# Side-chain substitutions in a minibinder against an RloB family protein

A binder at this site has to cover nonpolar side chains that lie among acidic groups and exposed backbone, without leaving the polar atoms short of partners. The target is an abortive phage resistance protein of the RloB family, from the Bacteroidota/Chlorobiota group, and the binder is a 71-residue helical miniprotein. All structures and changes in binding described here are predictions, and none is measured.

Target sequence: MARRRKESKGKKINPTLFVFCEGETEEAYINLLKSLYRIPSIHIHPKIRGNNITKAYIENYKKDKPTHEKDLNFLVYDLDVPTMIDRLSKIDNCELLVSNPCIELWFLLHYKNQNANTNNAHCYRELENRNKSYKKGAIDQKLKLKLVSKKEDAVKRAKALTEFENPSSTLYKLIQILDNLKK

Starting binder: QIRMLKRRLRLLKAYLKQLKQELADVAAELRSGGSGNRRSLRRKMAKIRREIKKVKREIKEVKREIRRLEQ

Folding the sequences together gives this model.
């Protein structure tokens, strides 16, 4: 009896958005969105897993947590390595919030369009040219203000790009979901 | 089911495009580079070509499954 009751299977009132992240930069961005939207009817739960993400990991991570029928799973990952594309393609219980080549492309779309093929180094240089304090793993205050003020512009720019190709980001889909939930 | 297969198809097509670009980049480097790294570049090209074949096969399989399910 006691061991079975350690696993909470009870109903919870609010759904959770489980957001599995490749690393610290992705988690920091999700935490920024969490603080920006502050939607009382949902829980946004970021979790760093890194490159070894699988469907089985996600199911196991959630097995001892309370559930809601409207819970959603998201993967926030870069598409800069071929093995990640293959791995993500096999996870069928999550929405993909992915950026090709990297999340810095998504940040750059808050400043400008990017239509030409690019790479991690170019995205970093473009961000550093516009914000000298930018570093992986963190969202400094200058970048934070940009991500908030130009959010709608970034969504428009990302929607004009071809899904999953270089360059692209589907992170705009999370913005759309949060906007709808805030109403 | 069909939605996830169509998503996988889009991912595989994006991956194939990226592999073709990488192959073109390595080929250009071979034409312009010095002799010091030619064996390594040729080995890299062979790996990319094998992966392209694999991805093309996977794309065909996914397309076949989508057609089967849409009947």
């Amino acid at each position: 009896m006691a061991r079975r009751r350690k696993e909470s299977k009870g109903k919870k009132i609010n759904p959770t958005l489980f957001v599995f992240c490749e690393g610290e930069t992705e988690e920091a961005y999700i935490n920024l969105l969490k603080s920006l939207y502050r939607i009382p009817s949902i829980h946004i739960h970021p979790k760093i897993r890194g490159n070894n993400i699988t469907k089985a990991y996600i199911e196991n991570y959630k097995k001892d947590k309370p559930t809601h029928e409207k819970d959603l799973n998201f993967l926030v990952y870069d598409l800069d390595v071929p093995t990640m594309i293959d791995r993500l393609s096999k996870i069928d219980n999550c929405e993909l919030l992915v950026s090709n080549p990297c999340i810095e492309l998504w940040f750059l779309l808050h400043y400008k369009n990017q239509n030409a093929n690019t790479n991690n180094a170019h995205c970093y240089r473009e961000l550093e040219n516009r914000n000298k304090s930018y570093k992986k793993g963190a969202i400094d205050q200058k970048l934070k203000l940009k991500l908030v003020s130009k959010k709608e512009d970034a969504v428009k720019r990302a929607k004009a790009l071809t899904e999953f190709e270089n360059p692209s980001s589907t992170l705009y889909k999370l913005i759309q979901i949060l906007d709808n939930l805030k109403k | 089911q069909i939605r996830m297969l169509k998503r996988r198809l889009r991912l595989l097509k994006a991956y194939l495009k990226q592999l073709k670009q990488e192959l073109a980049d390595v080929a250009a480097e071979l034409r312009s580079g010095g002799s010091g790294n030619r064996r390594s570049l040729r080995r890299k090209m062979a790996k990319i070509r094998r992966e392209i074949k694999k991805v093309k096969r996977e794309i065909k399989e996914v397309k076949r499954e989508i057609r089967r399910l849409e009947q």

The binder's first helix lies across the site. Its R7 hydrogen-bonds to the backbone of target I91 and C94, while its R3, R10 and K17 pair with target E95, E163 and E165, respectively. Binder M4, R8, L11, A14 and Y15 add packing.

Every substitution is in the binder, and residues numbered 79 or higher belong to the target. Each mutant is compared with the parent sequence, the best design so far, which is replaced only where stated.

## A14R, Y15S, E58K

This mutant scores far below the parent sequence and has no reliable pose. In the parent, A14 sits against target F164 and E165, Y15 covers P82 and I85, and E58 is near the like-charged D86. Lysine should suit D86, so crowding at 14 or lost packing at 15 is a more plausible cause.

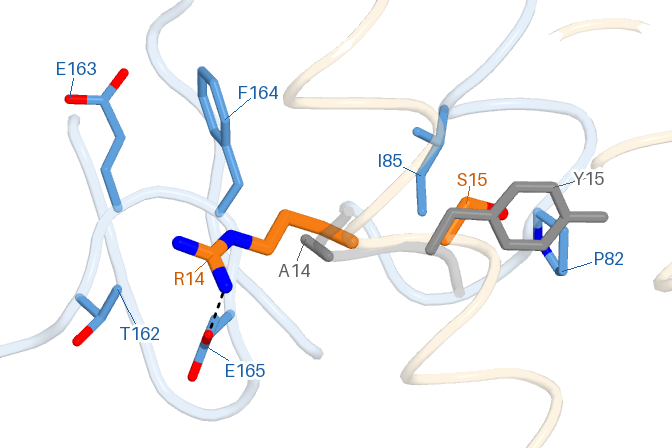
A14R and Y15S near target P82, I85, F164 and E165, with old side chains gray, new ones orange and target residues blue. The close-ups each come from a single predicted structure, whose polar contacts are dashed; a bond that most other predictions lack is treated as absent in the text.

## R3A, M4Q, Y15N

The ranking is essentially unchanged, and the parent stays. A3 gives up the salt bridge to target E95, while Q4 still meets D92 and N15 still meets P82 and I85. Binder Q18 gains a hydrogen bond to the D80 backbone and L19 reaches P82, which may offset the loss.

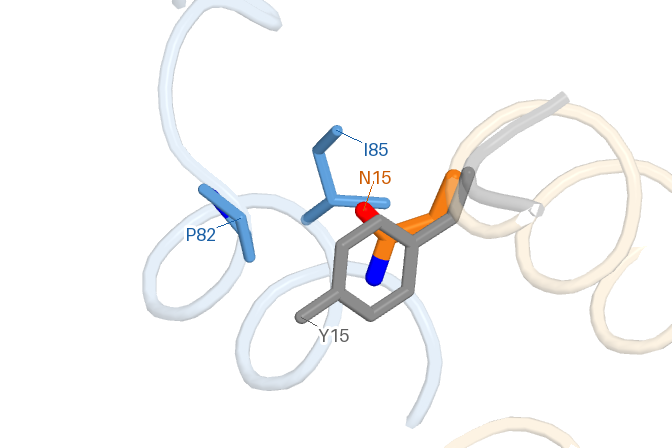
Y15N beside target P82 and I85.

## R3L, K17I

The pair is computed to be highly unfavorable, with no dependable placement. Hydrophobic residues replace the partners of target E95 and E165. Since the previous mutant tolerates losing R3, suspicion leans toward K17I, though it is not tested alone.

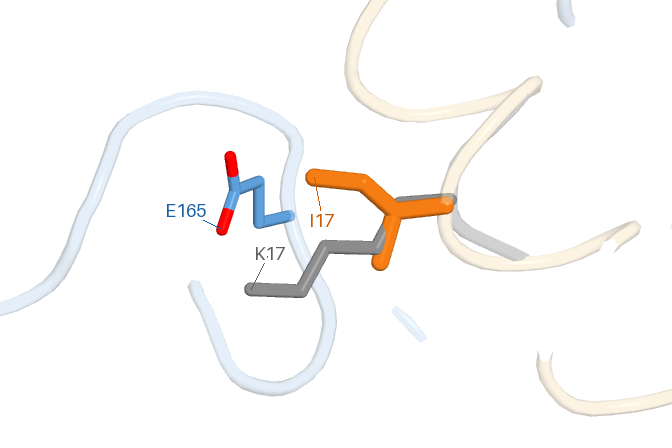
K17I overlaid on the parent's pose beside target E165.

## R8W, R10K

This mutant ranks much lower, and its position is uncertain. R8 normally rests on target S89, while R10 pairs with E163 and lies against F164. Tryptophan may be too bulky, and lysine keeps the charge but lacks the flat guanidinium group that suits an aromatic neighbor.

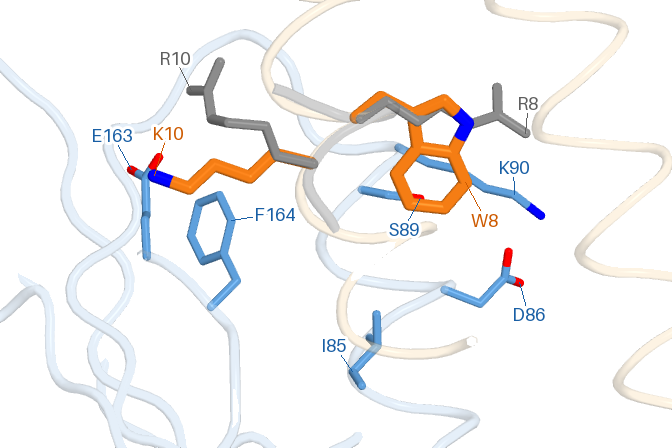
R8W and R10K overlaid on the parent's pose near target S89, E163 and F164.

## M4F, L41V

The mutant is expected to be a stronger binder and becomes the parent sequence. Where methionine meets only target D92, F4 spreads across S89, K90, I91 and D92. Position 41, in the second helix, makes no lasting target contact either way, so the ring's broader packing is the likelier source of the gain.

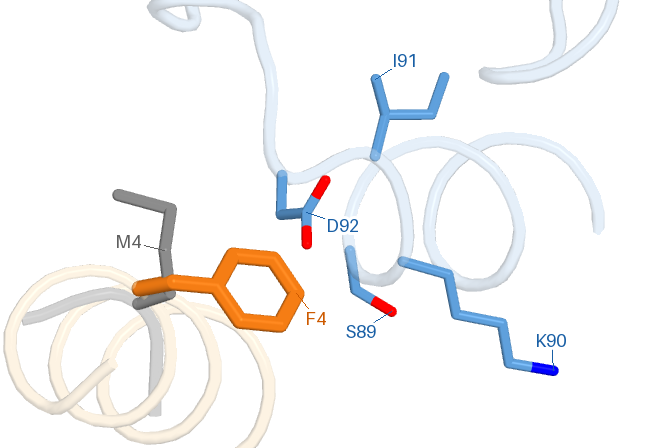
M4F against target S89, K90, I91 and D92.

## R8H, R10N

These substitutions score far below the new parent and yield no trustworthy pose. The parent's R8 lies along target S89 and K90, and R10 spans E163 and F164. Both replacements are shorter and largely uncharged, which probably costs packing as well as the salt bridge.

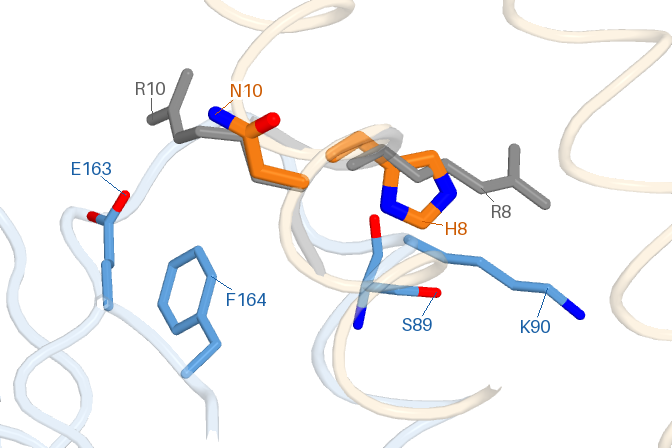
R8H and R10N overlaid on the parent's pose near target S89, K90, E163 and F164.

## R7L, K54V

The mutant is expected to be a much weaker binder, and no convincing complex forms. R7 packs against target L96 and F164 while hydrogen-bonding to the I91 and C94 backbone, something a leucine side chain cannot do. K54 has no stable target contact, making R7L the likelier cause.

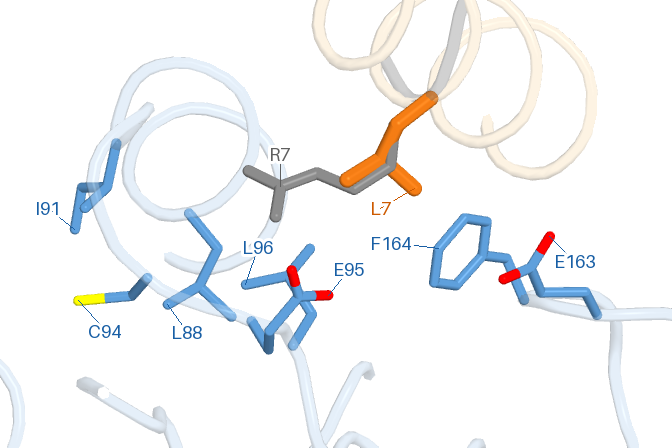
R7L overlaid on the parent's pose near target I91, C94, L96 and F164.

## R7F, L11Y, Q18N

This combination ranks far lower and adopts a different pose. F7 loses the backbone hydrogen bonds and settles against target L79, I85, F164 and E165. Leucine 11 touches L79, I85, S89 and F164, whereas Y11 lies on P82 and I85. N18 drops the parent's hydrogen bond to N100. The arginine's bonds may help fix the helix in register.

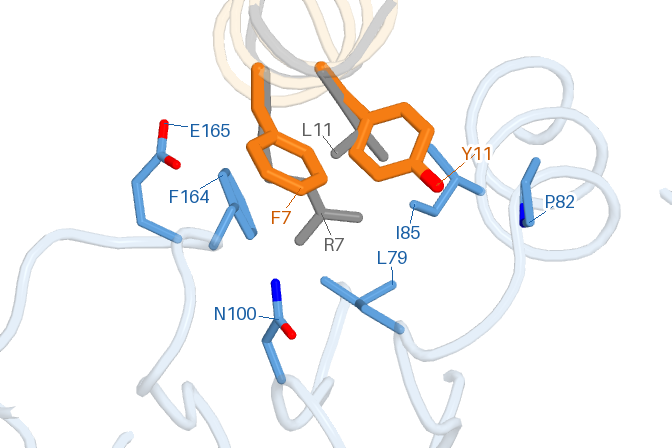
R7F and L11Y near target L79, P82, I85 and F164, with the old binder overlaid on the new pose.

## A14V, Y15L, R39S

Together these are computed to be favorable, and all three enter the parent sequence. V14 offers more nonpolar surface to target F164 and E165, and L15 keeps P82 and I85 while adding D86. Position 39 stays off the interface. Binder Q18 trades N100 for the L79 backbone, L19 reaches P82, and K17 stops packing on E165. A closer aliphatic fit is plausible, but no single substitution can be credited.

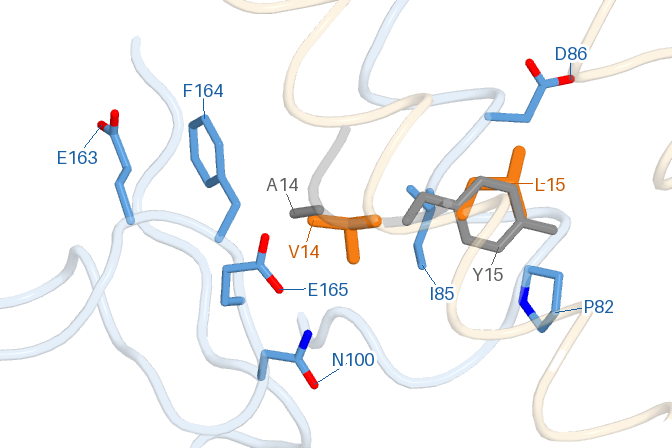
A14V and Y15L near target P82, I85, D86, F164 and E165.

## F4Y, R8W, L11F

The mutant scores far below its parent, without a secure pose. All three positions border target S89, and each gains bulk. Crowding is a reasonable inference, particularly where L11 fits among L79, I85 and F164.

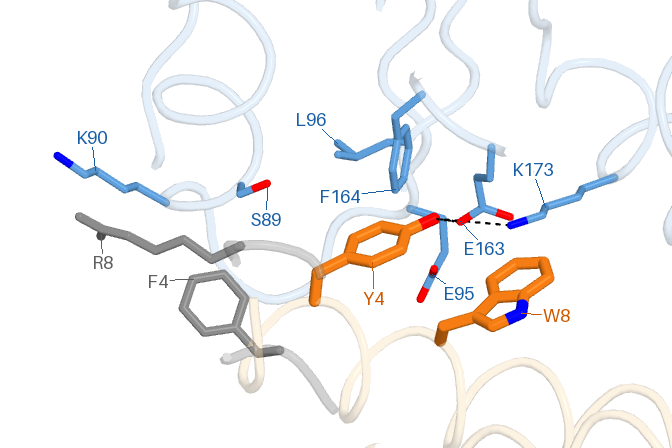
F4Y and R8W with target S89, K90, E95 and L96.

## R8E, L11F

A much lower ranking follows, again with unresolved placement. Glutamate reverses the charge resting on target S89, near the acidic D86, and phenylalanine enlarges the central leucine. Either could disrupt the interface.

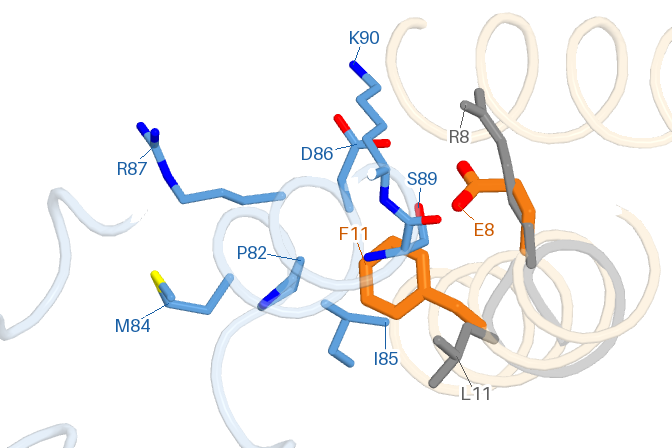
L11F and R8E overlaid on the parent's pose near target I85, D86, S89 and K90.

## R3Q, R8W, R10F

This set is computed to be very unfavorable and cannot be placed reliably. R3 has no persistent contact in this parent, so the other substitutions probably matter more. W8 puts a large ring by target S89, and F10 cannot form the E163 salt bridge.

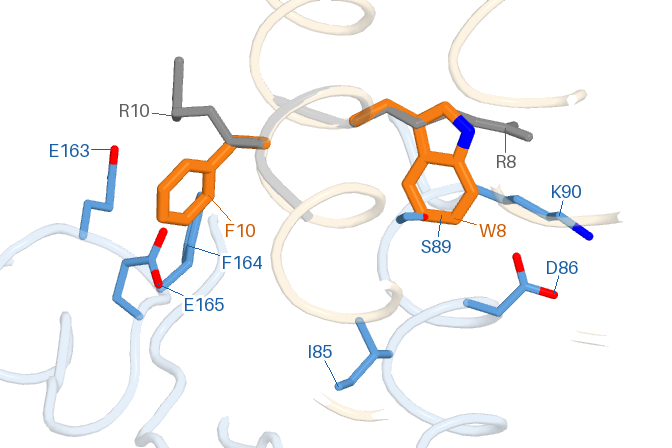
R8W and R10F overlaid on the parent's pose near target S89, E163 and F164.

## R8E, V14Y, E58N

The mutant ranks far lower, and the binder shifts. Y14 leaves target F164, packs against I85 and E165, and hydrogen-bonds to N100. E8 only grazes S89, binder F4 loses S89 and K90, and L11 loses I85. N58 removes the like charge near D86, but that relief and the new hydrogen bond apparently fail to repay the lost packing.

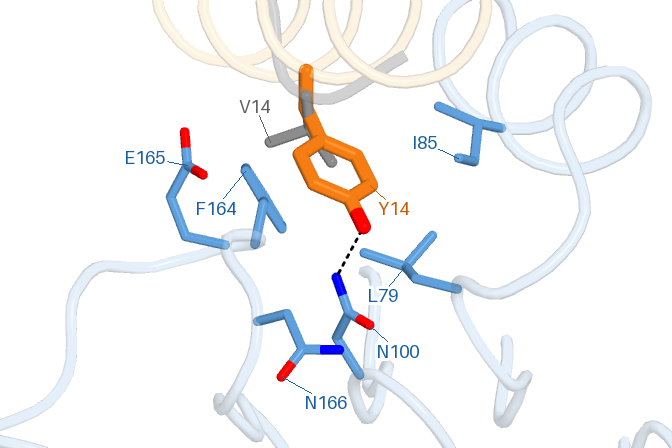
V14Y near target I85, N100, F164 and E165.

## Q18K, E22D

This pair scores above the parent sequence and is carried forward. Glutamine's hydrogen bond to the target L79 backbone gives way to K18 packing on P82 and I85, while binder L11 loses I85. Position 22 only brushes P82 before and after. Lysine is the likelier contributor, as its methylenes can cover nonpolar surface and its charge suits an acidic neighborhood.

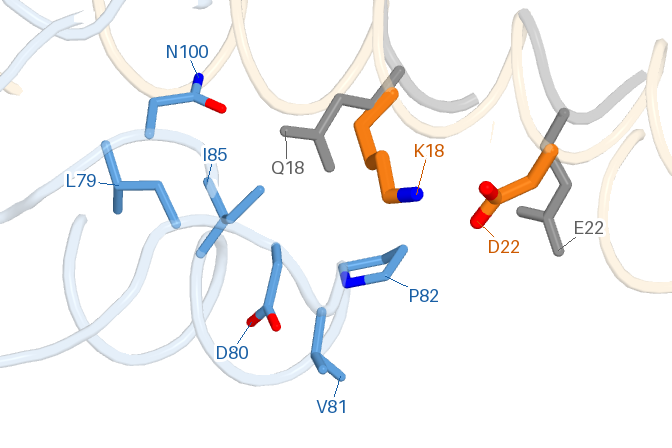
Q18K and E22D near target L79, D80, P82 and I85.

## F4E, K18I

Far weaker binding is expected for this mutant. E4 gives up the ring's packing on target S89 and K90 and sets a negative charge beside D92. I18 hardly reaches P82 and I85. Repulsion and lost coverage probably add together.

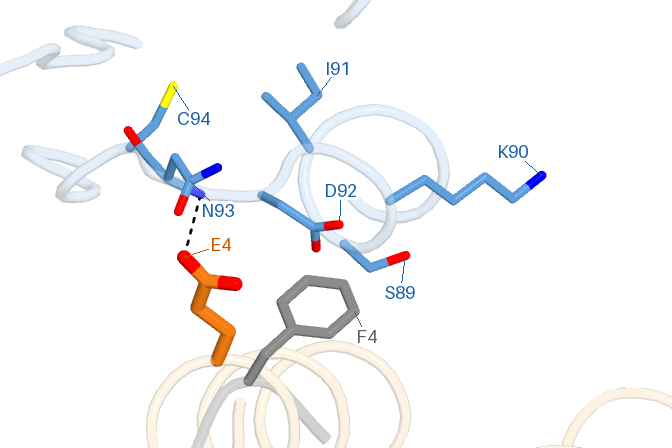
F4E beside target S89, K90 and D92.

## I2L, E65Q

The mutant scores about level with the parent, which is retained. Neither position holds a target contact before or after, consistent with the lack of effect.

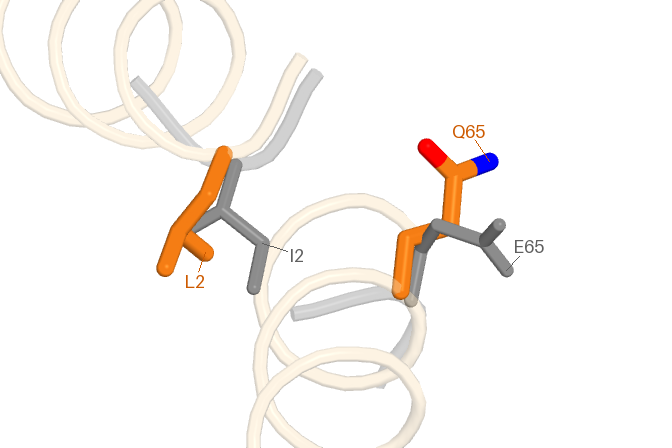
I2L and E65Q, with no target residue close enough to draw.

## L11R, L15Y, E58L

These changes rank much lower and leave the pose undetermined. R11 introduces charge where leucine meets target L79, S89 and F164. Y15 restores the starting residue by P82 and I85, and L58 removes an acid near D86. Burying arginine seems the most probable cost.

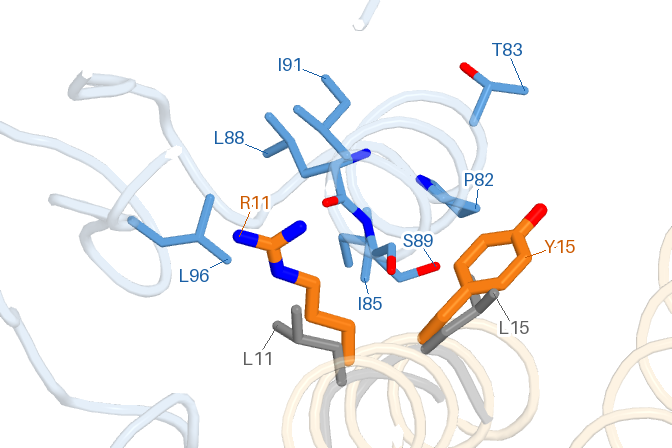
L11R and L15Y overlaid on the parent's pose near target P82, I85 and S89.

## L12F, K18A

This mutant is computed to be unfavorable. F12 skims target D86 and S89, adding little over leucine's faint S89 contact, and A18 loses most of the packing on P82 and I85. Binder R8 gains a hydrogen bond to the S89 backbone, but F4 loses S89. The result fits a need for reach at 18, without isolating it.

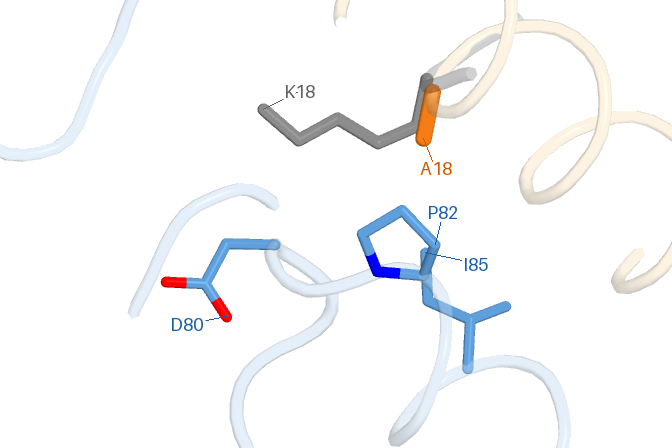
K18A near target D80, P82 and I85.

## What the predictions favor

The best design carries M4F, A14V, Y15L, Q18K, E22D, R39S and L41V. It ranks far above the start, with a confidently predicted interface.

Final binder: QIRFLKRRLRLLKVLLKKLKQDLADVAAELRSGGSGNRSSVRRKMAKIRREIKKVKREIKEVKREIRRLEQ

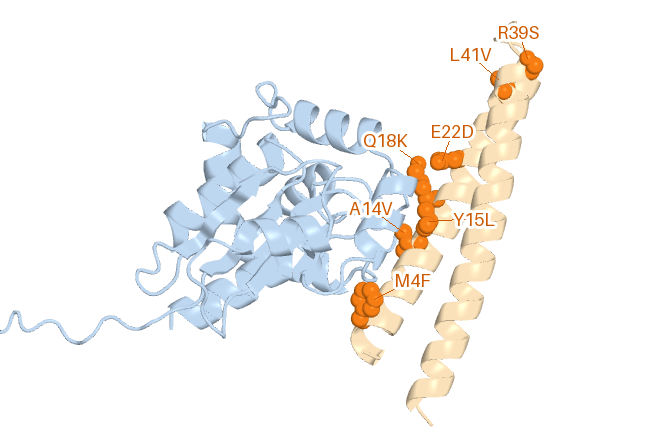
The final complex, with the target pale blue, the binder pale orange and side chains that differ from the start as orange spheres.

The predictions favor a first helix that combines nonpolar packing with long basic side chains. Binder R7 serves the target's I91 and C94 backbone, R8 lies along S89 and K90, and R10 and K17 pair with E163 and E165. R3 pairs with E95 but appears less important. The preferred packing comes from phenylalanine at 4, leucine at 11, valine at 14 against F164, and leucine at 15 and lysine at 18 over P82 and I85.

Every mutant replacing R7, R8, R10, L11 or K17 ranks far lower, although each carries other substitutions too. With that caveat, the predictions argue against acids at 4 or 8, large rings at 8, 11 or 14, arginine at 11 or 14, and shorter side chains at 18.